Mutations in a minibinder against a Parcubacteria Nudix hydrolase domain

The starting design was a 72-residue minibinder that laid its first and third helices against a helical face of its target and extended a loop toward the neighbouring strands. The target was a Nudix hydrolase domain-containing protein from an unclassified Parcubacteria group organism. All structures and binding effects described here were computed, and none was measured in a laboratory.

Starting binder: FDVDGLGLSPANAAKVKALVAQLDALAAFGVDSDDANEDQEEARDAMSPIEKGMIRTQKAEVSDLLSKYLFQ

Target: MITHQRHFACAVICRRTREGLQALVFESVTTNPRTGRAGKIKLKFPGGMQKGLETAFETMTREVQEETGLKVTGARRVYERESPENRKIIQFGFLVEIDDCTGVLHTRGMRDGNTTLSKPTWVDVRVILRGGLIDNHHRMFLAALRDFRRC

The two are predicted to dock like this:
């Protein structure tokens, strides 16, 4: 029985356009509480830490709804790995197609503690890595891309 | 990381595998992490601005190359 692990779950939400494949991301800025200085703007996928006894899917859907307004009705888990940075955390990644979502995207950003998230924004997958993904989100992105290309 | 499903030539698959390993190593410093571990945030704050800048520059270079080979 694993008695000390929690999980972090994110969704790579994709749509196809005439110009190519896009994924839904936020610009994220965290302010250092000790100095008051804002950090560098980074891109992140919707997601967050487990609360209570949630499954990975429940964590992902709760965070997606809170952060984007979308309700996920279908997803494929494409990534599961102990965090190399903290083995007490298991990271889950889900591939979600926009057609498996309902609801309306938020038009404003939000604040979560010392972190400010932009409104959710569709970005071409070809530039996401260059846009400065928050650490560890590149693994979920690559897993989602791999599974998408298998079709 | 298994690159086989990405539909790359063998040469590009080898380059992507190496670049992913490099990006993993650079990300492990946690300079731009959002993993929920407040103790790691304190360790990150101990790094100098120069050290953080060097890590970020290397991540950007690796990310540019990786994008090139993923999306030629």
């Amino acid at each position: 029985m694993i008695t000390h692990q929690r999980h972090f779950a994110c969704a790579v939400i994709c749509r196809r356009t005439r110009e190519g494949l896009q994924a839904l991301v936020f610009e994220s800025v965290t302010t250092n509480p000790r100095t008051g200085r804002a950090g560098k703007i980074k891109l992140k996928f919707p997601g967050g830490m487990q609360k209570g006894l949630e499954t990975a899917f429940e964590t992902m859907t709760r965070e997606v709804q809170e952060e984007t307004g979308l309700k996920v009705t279908g997803a494929r888990r494409v990534y599961e790995r102990e965090s190399p940075e903290n083995r007490k955390i298991i990271q889950f990644g889900f591939l979600v197609e926009i057609d498996d979502c309902t609801g309306v995207l938020h038009t404003r950003g939000m604040r979560d503690g010392n972190t400010t998230l932009s409104k959710p924004t569709w970005v071409d997958v070809r530039v996401i890595l260059r846009g400065g993904l928050i650490d560890n989100h590149h693994r979920m992105f690559l897993a989602a891309l791999r599974d998408f290309r298998r079709c | 990381f298994d690159v086989d499903g990405l539909g790359l030539s063998p040469a590009n698959a080898a380059k992507v595998k190496a670049l992913v390993a490099q990006l993993d190593a650079l990300a492990a410093f946690g300079v731009d992490s959002d993993d929920a571990n407040e103790d790691q945030e304190e360790a990150r704050d101990a790094m100098s601005p120069i050290e953080k800048g060097m890590i970020r520059t290397q991540k950007a270079e690796v990310s540019d190359l990786l994008s090139k080979y993923l999306f030629q």

Binder F1, L6, V20, L66, L70 and F71 covered a hydrophobic patch formed by target V125, L129, L142 and L145. On helix 1, D24 made a salt bridge to target R139, and A27 rested on target D135. The binder's loop from V31 to N37 hydrogen bonded through its backbone to target D135 and reached target F8 and N86. Each candidate was built on the running best, initially this design.

A27P/A36S on the target meant a probable large impairment. No reliable bound arrangement emerged. Binder A27 had lain against target D135, while loop residue A36 only grazed target I89. Proline lacks the backbone NH that a helix needs and may have distorted helix 1, although its effect was not tested apart from the serine's.

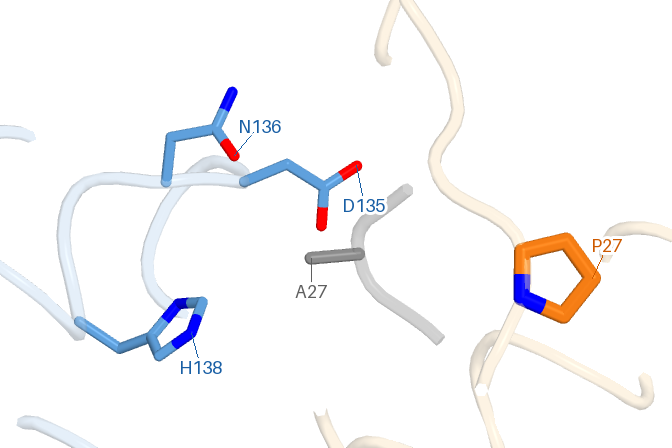
A27P overlaid on the earlier pose near target D135, N136 and H138, with the old side chain gray, the new one orange and target residues blue. Each close-up shows one of several predicted models, with close polar atoms joined by dashes; only those that persist from model to model count as bonds in the text.

The complex with F1I/D35K/F71I was likely far looser than with the running best. The binder could not be placed with confidence. Its F1 had covered target L142, its F71 target V125, R126 and L145, and its D35 had hydrogen bonded to target S83, Q91 and N136. Losing the broad aromatic rings could have mattered, as could fitting a long, charged lysine into the loop.

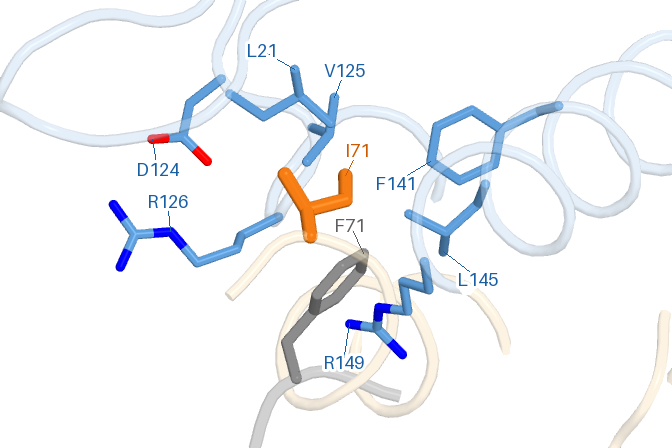
F71I overlaid on the earlier pose near target V125, R126 and L145.

Predicted affinity following V31R/F71M turned out much lower. The complex had no dependable structure. Binder V31 had bonded to target D135 through its backbone, which arginine could in principle also do. Methionine kept position 71 hydrophobic, but a flexible chain may have been a poor substitute for a flat ring against target V125 and L145.

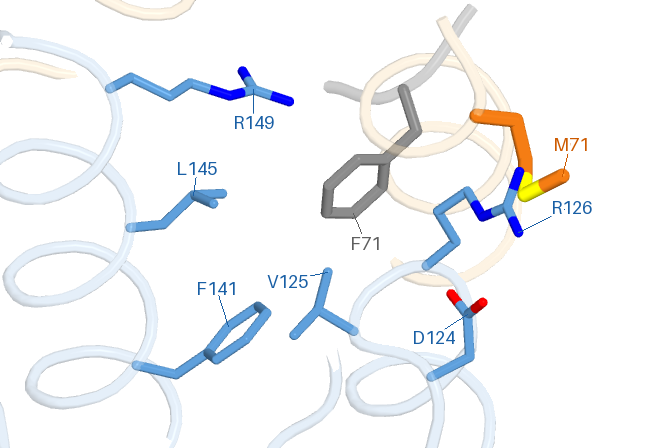
F71M overlaid on the earlier pose near target V125, R126 and L145.

Relative to the running best, S33E/L70N probably bound far worse. Its placement was uncertain. Binder S33 had made a backbone hydrogen bond to target D135, and L70 had packed against target L142. Glutamate brought more negative charge to an acidic neighbourhood, and asparagine put a polar amide on the hydrophobic patch. Either could have been costly.

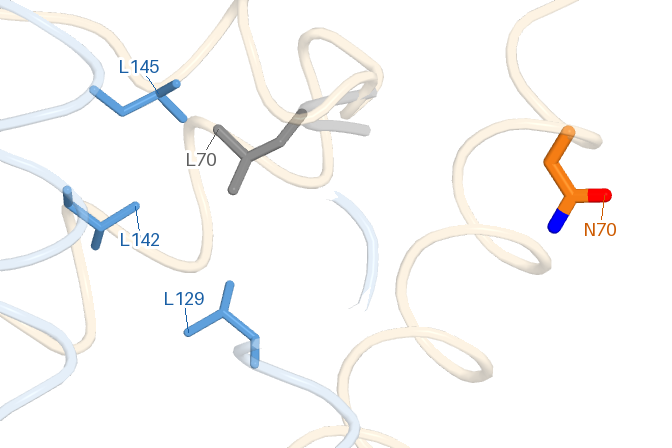
L70N overlaid on the earlier pose near target L129, L142 and L145.

Introducing A27S/D34N into the binder left its predicted affinity about unchanged. Serine rested on target D135 as alanine had. N34 gave up target F8, kept I134 and hydrogen bonded to target S28 and T30. Elsewhere, binder D2 gained a salt bridge to target R150 and binder D35 lost its bond to target Q91. Gains and losses may have cancelled, and the starting design remained the running best.

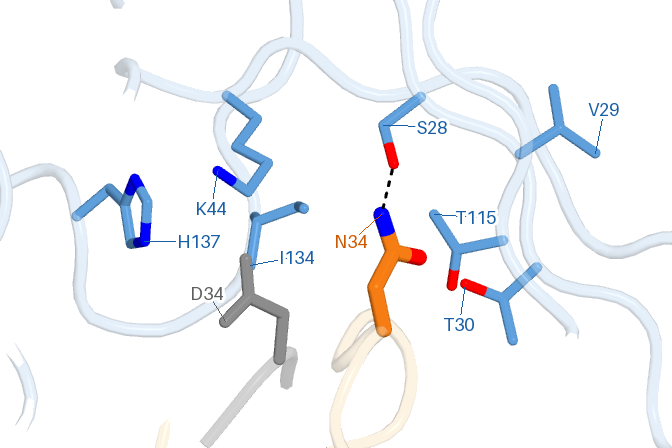
D34N with target S28, T30 and I134.

Consider R56K/L66I, which greatly worsened predicted binding. On helix 3, R56 had leaned on target K40, whereas lysine found no stable partner. I66 still touched target L129, but binder L70 left target L142 and binder D45 lost its hydrogen bond to target N32. Both mutations were conservative, yet a shorter reach or a branch nearer the backbone may have shifted the helix.

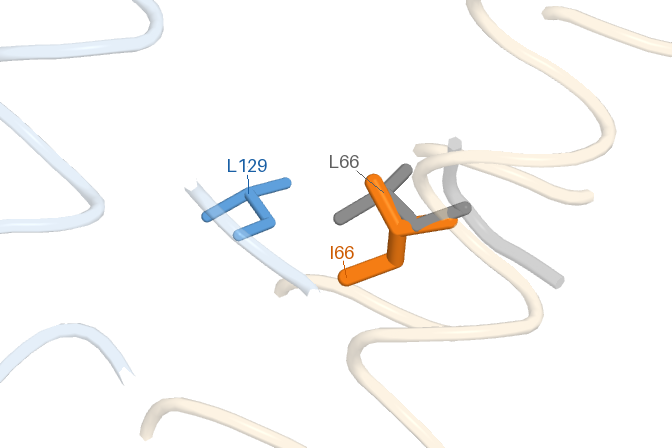
L66I beside target L129.

A27F/S67I on the target amounted to a probable large impairment. No convincing complex formed in the model. Binder A27 and S67 had sat against target D135 and R130 respectively. Each mutation put a larger hydrophobic group where a small residue met a charged one, so crowding was a plausible cause.

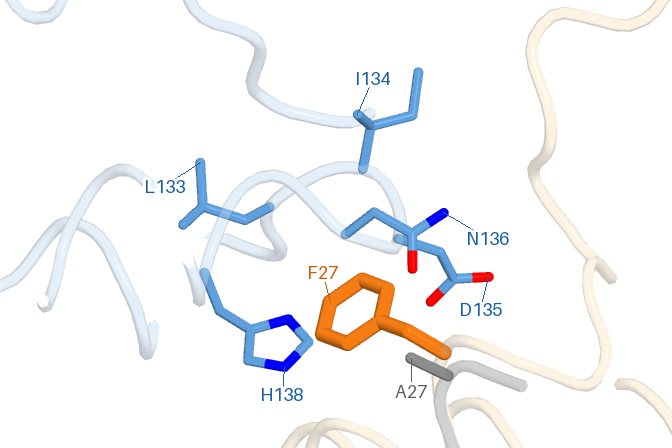
A27F overlaid on the earlier pose near target D135, N136 and H138.

The complex with L8M/A27L was likely looser than with the running best. Binder position 8 only brushed target R149 before and after. L27 reached beyond target D135 to H138 and R139, but binder L6 slid from target L145 and R146 onto R149, and binder D2 lost its backbone bond to target R146. The added bulk seemed to buy local contact at the expense of the N-terminal loop.

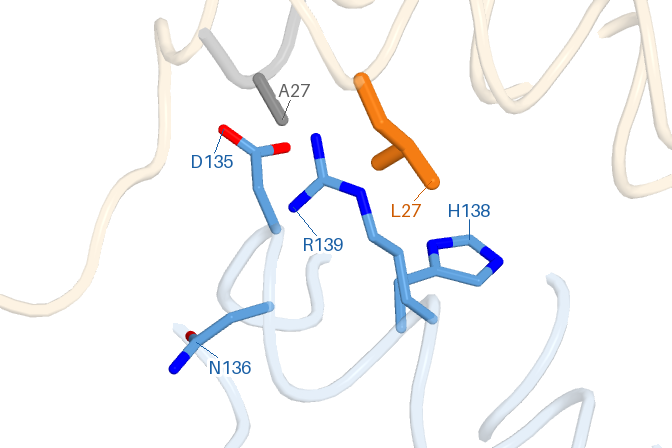
A27L with target D135, H138 and R139.

Computed affinity following V20T/L23A/D24N was much lower. The binder's position was left unresolved. These helix 1 residues had supplied packing on target L142 (V20), packing on H138 (L23), and a hydrogen bond to H138 with the salt bridge to R139 (D24). Hydrophobic surface and charge were removed together, so their shares of the loss could not be separated.

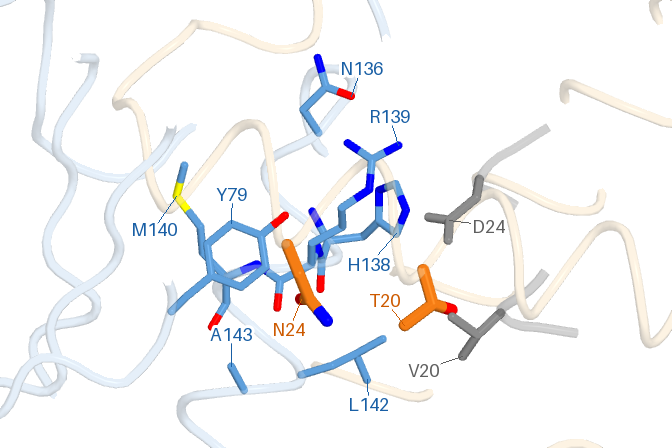
D24N and V20T overlaid on the earlier pose near target H138, R139 and L142.

Relative to the running best, D35T/L70Q was expected to bind far worse. There was no trustworthy pose. Threonine may not have reproduced the hydrogen bonds from binder D35 to target S83, Q91 and N136. Glutamine, like asparagine earlier, replaced the leucine on target L142 with an amide, which suggested that binder position 70 needed to stay nonpolar.

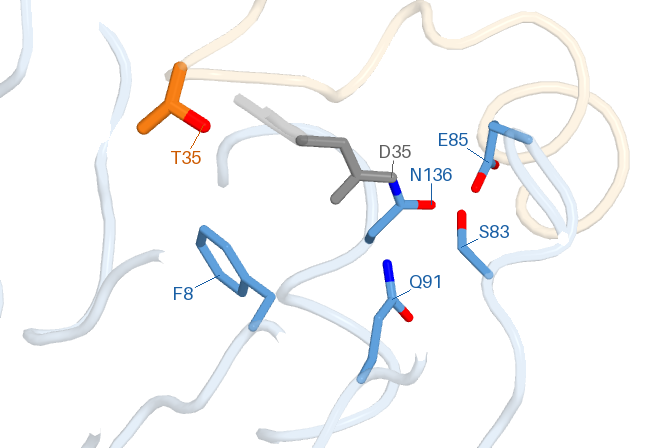
D35T overlaid on the earlier pose near target S83, Q91 and N136.

Introducing A27M/A36V sharply decreased the binder's predicted affinity. V36 made only glancing contact with target N86 and I89, while M27 spread from target D135 to H138 and R139. Despite some gains elsewhere, binder V20 came off target L142, L6 came off target L145, and D2 lost its bond to target R146. As with leucine, a long side chain at 27 may have pushed helix 1 out of place.

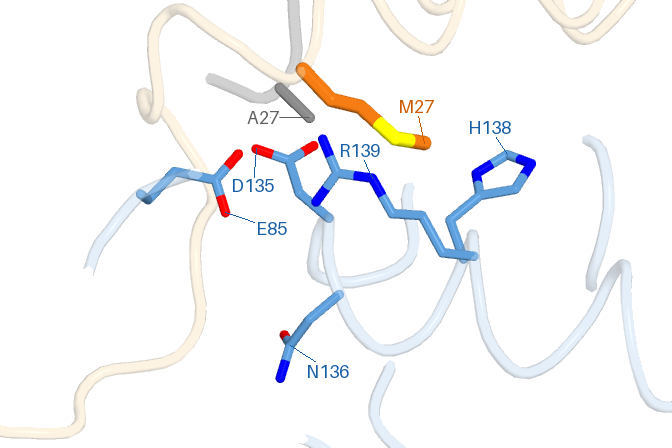
A27M with target D135, H138 and R139.

Consider L6F/A27N/S63A, which weakened modelled binding by a wide margin. F6 still packed on target L145 and R146 and now on R149, but lost the backbone bond to R149. N27 added hydrogen bonds to target D135 and H138, and A63 stayed on target L129. The new bonds apparently did not repay losses elsewhere, including binder D2 with target R146 and binder L70 with target L142.

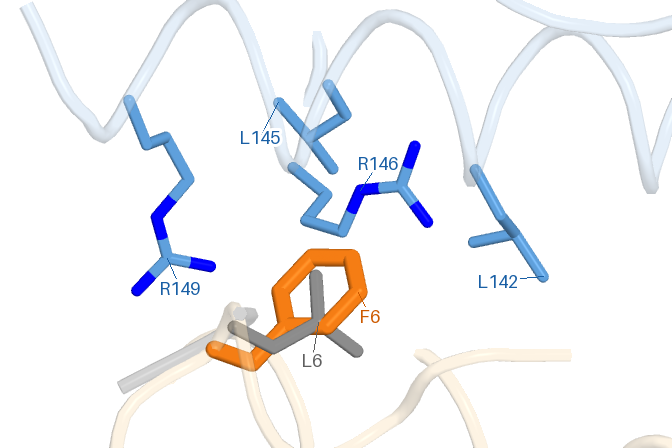
L6F with target L145, R146 and R149.

D35I/D64E on the target was a probable improvement. Binder D35 had made its hydrogen bonds while sitting near the like charge of target E85. Isoleucine instead packed against target F8, I89, Q91 and N136, and its backbone bonded to target N86. On helix 3, the longer E64 turned simple contact with target R130 into a salt bridge. Hydrophobic burial, relief of repulsion and charge pairing could all have contributed. Both mutations were carried forward in the new running best.

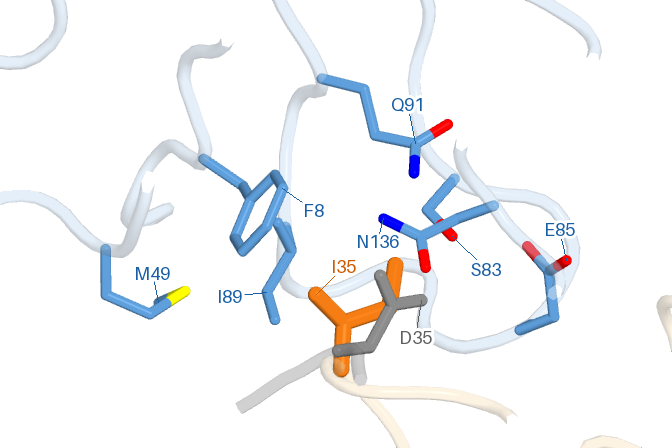
D35I with target F8, E85, I89, Q91 and N136.

The complex with F1M/D32N/Q40L was likely much looser than with the running best. M1 kept target L142 but not R146, and L40 stayed on target E85 without glutamine's hydrogen bond to its backbone. N32 removed a like charge beside target D135 and kept its own backbone bonds there, yet binder V31 and S33 lost theirs. The loop may have depended on aspartate despite the apparent repulsion.

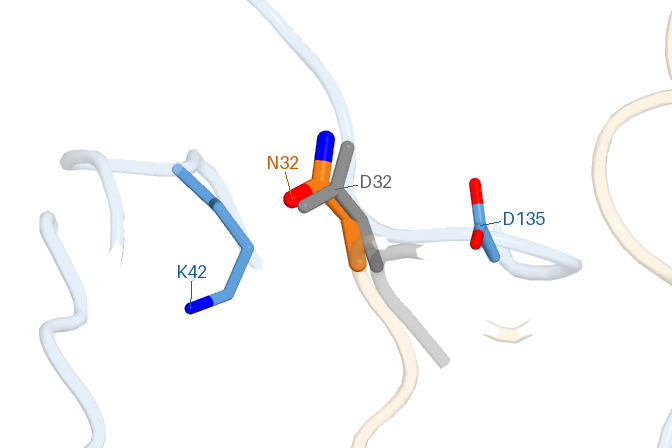
D32N with target K42 and D135.

Predicted affinity following D32F/I35T/R56E turned out far lower. F32 packed on target K42 and D135, T35 kept target F8 and I89 and bonded to S83, and E56 formed salt bridges with target K40 and K42. These looked favourable, but position 35 lost target Q91 and N136, binder V31 and S33 again let go of target D135, and binder D45 lost a salt bridge to target R34. A poorly seated loop may have outweighed the new charge pairs.

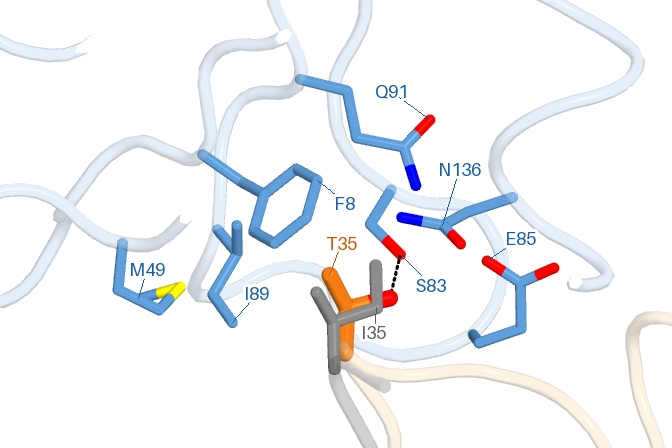
I35T with target F8, S83 and I89.

Relative to the running best, S33D/I35S/L66F probably bound much worse. No bound geometry could be relied on. Serine removed most of the hydrophobic surface that binder I35 had set against target F8 and I89. D33 added an acid near target D135, and F66 put a bulky ring where leucine had met target L129. Any of these could have been responsible.

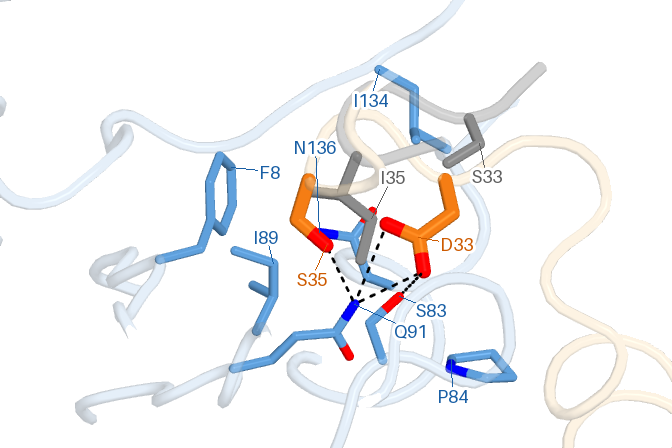
I35S and S33D overlaid on the earlier pose near target F8, I89 and N136.

Introducing N37D/Q40V/K59N increased the binder's predicted affinity. Binder N37 had only skimmed target E85 and N86, whereas aspartate hydrogen bonded to N86 and packed on I89. V40 stayed against target E85 without glutamine's hydrogen bond, and N59 gave up lysine's salt bridge to target D135. Binder A27 and A28 also settled onto target P84. A better-seated loop and helix 1 may have compensated for the lost bonds, though no mutation could be credited alone. All three joined the running best.

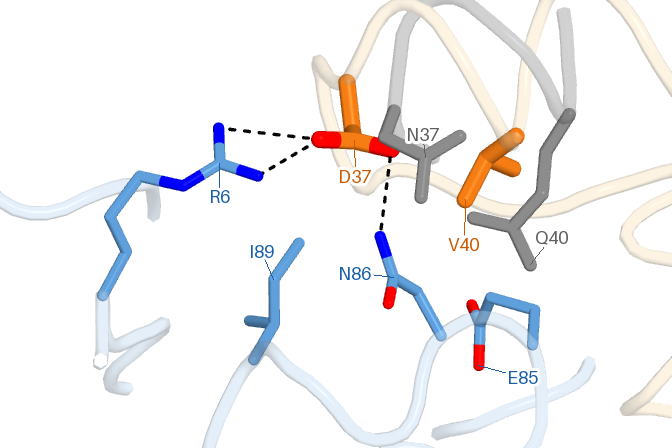
N37D and Q40V near target E85, N86 and I89, with the old binder overlaid on the new pose.

Consider G30R/D32G, which severely worsened computed binding. The model gave no credible placement. Binder G30 had scarcely met target E85 and D135, while D32 by then held a salt bridge to target K42 alongside its backbone bonds to D135. Removing that charge and moving a glycine along the loop may have disturbed both its anchoring and its shape.

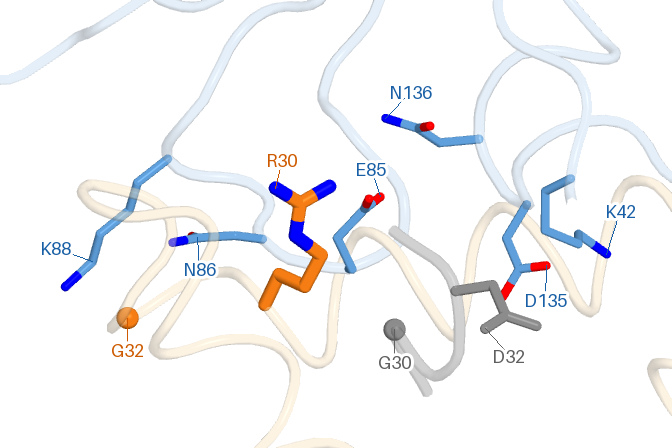
D32G and G30R overlaid on the earlier pose near target K42, E85 and D135.

The best design overall carried D35I/N37D/Q40V/K59N/D64E. It was predicted to bind far better than the starting design, with a confidently modelled interface.

Final binder: FDVDGLGLSPANAAKVKALVAQLDALAAFGVDSDIADEDVEEARDAMSPIEKGMIRTQNAEVSELLSKYLFQ

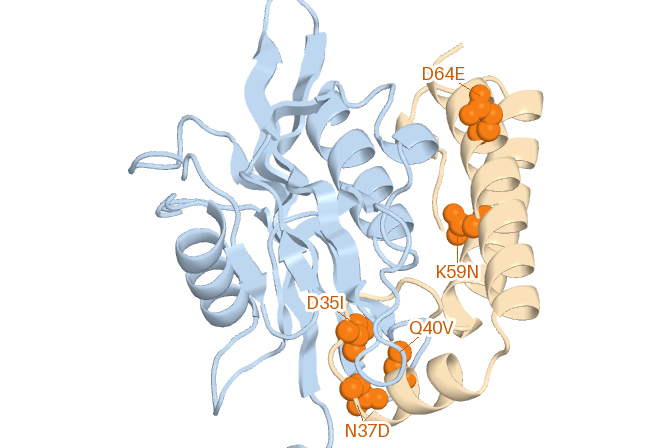
The final complex, with the target pale blue, the binder pale orange and side chains that differ from the start as orange spheres.

The predictions favoured a binder that kept the target's hydrophobic patch covered, with F1 and L70 on target L142, L6 and F71 on target L145, and L66 on target L129. On helix 1 they favoured keeping V20, L23 and the acidic D24 against target H138 and R139, with a small residue at 27. In the loop they favoured aspartate at 32, paired with target K42 and backbone-bonded to D135, isoleucine at 35 on target F8 and I89, and aspartate at 37 bonded to target N86. R56 stayed on target K40. V40, N59 and E64 accompanied the gains, although E64 only packed against target R130 in the final model.

The predictions disfavoured proline or anything larger than serine at binder position 27, replacing D32, an acid at 33, lysine or a small polar residue at 35, an amide at 70, and loss of the rings at 1 and 71. Because mutations were always tested in groups, these preferences remained inferences. Added local contacts repeatedly failed to raise predicted affinity when the loop or the hydrophobic patch slipped.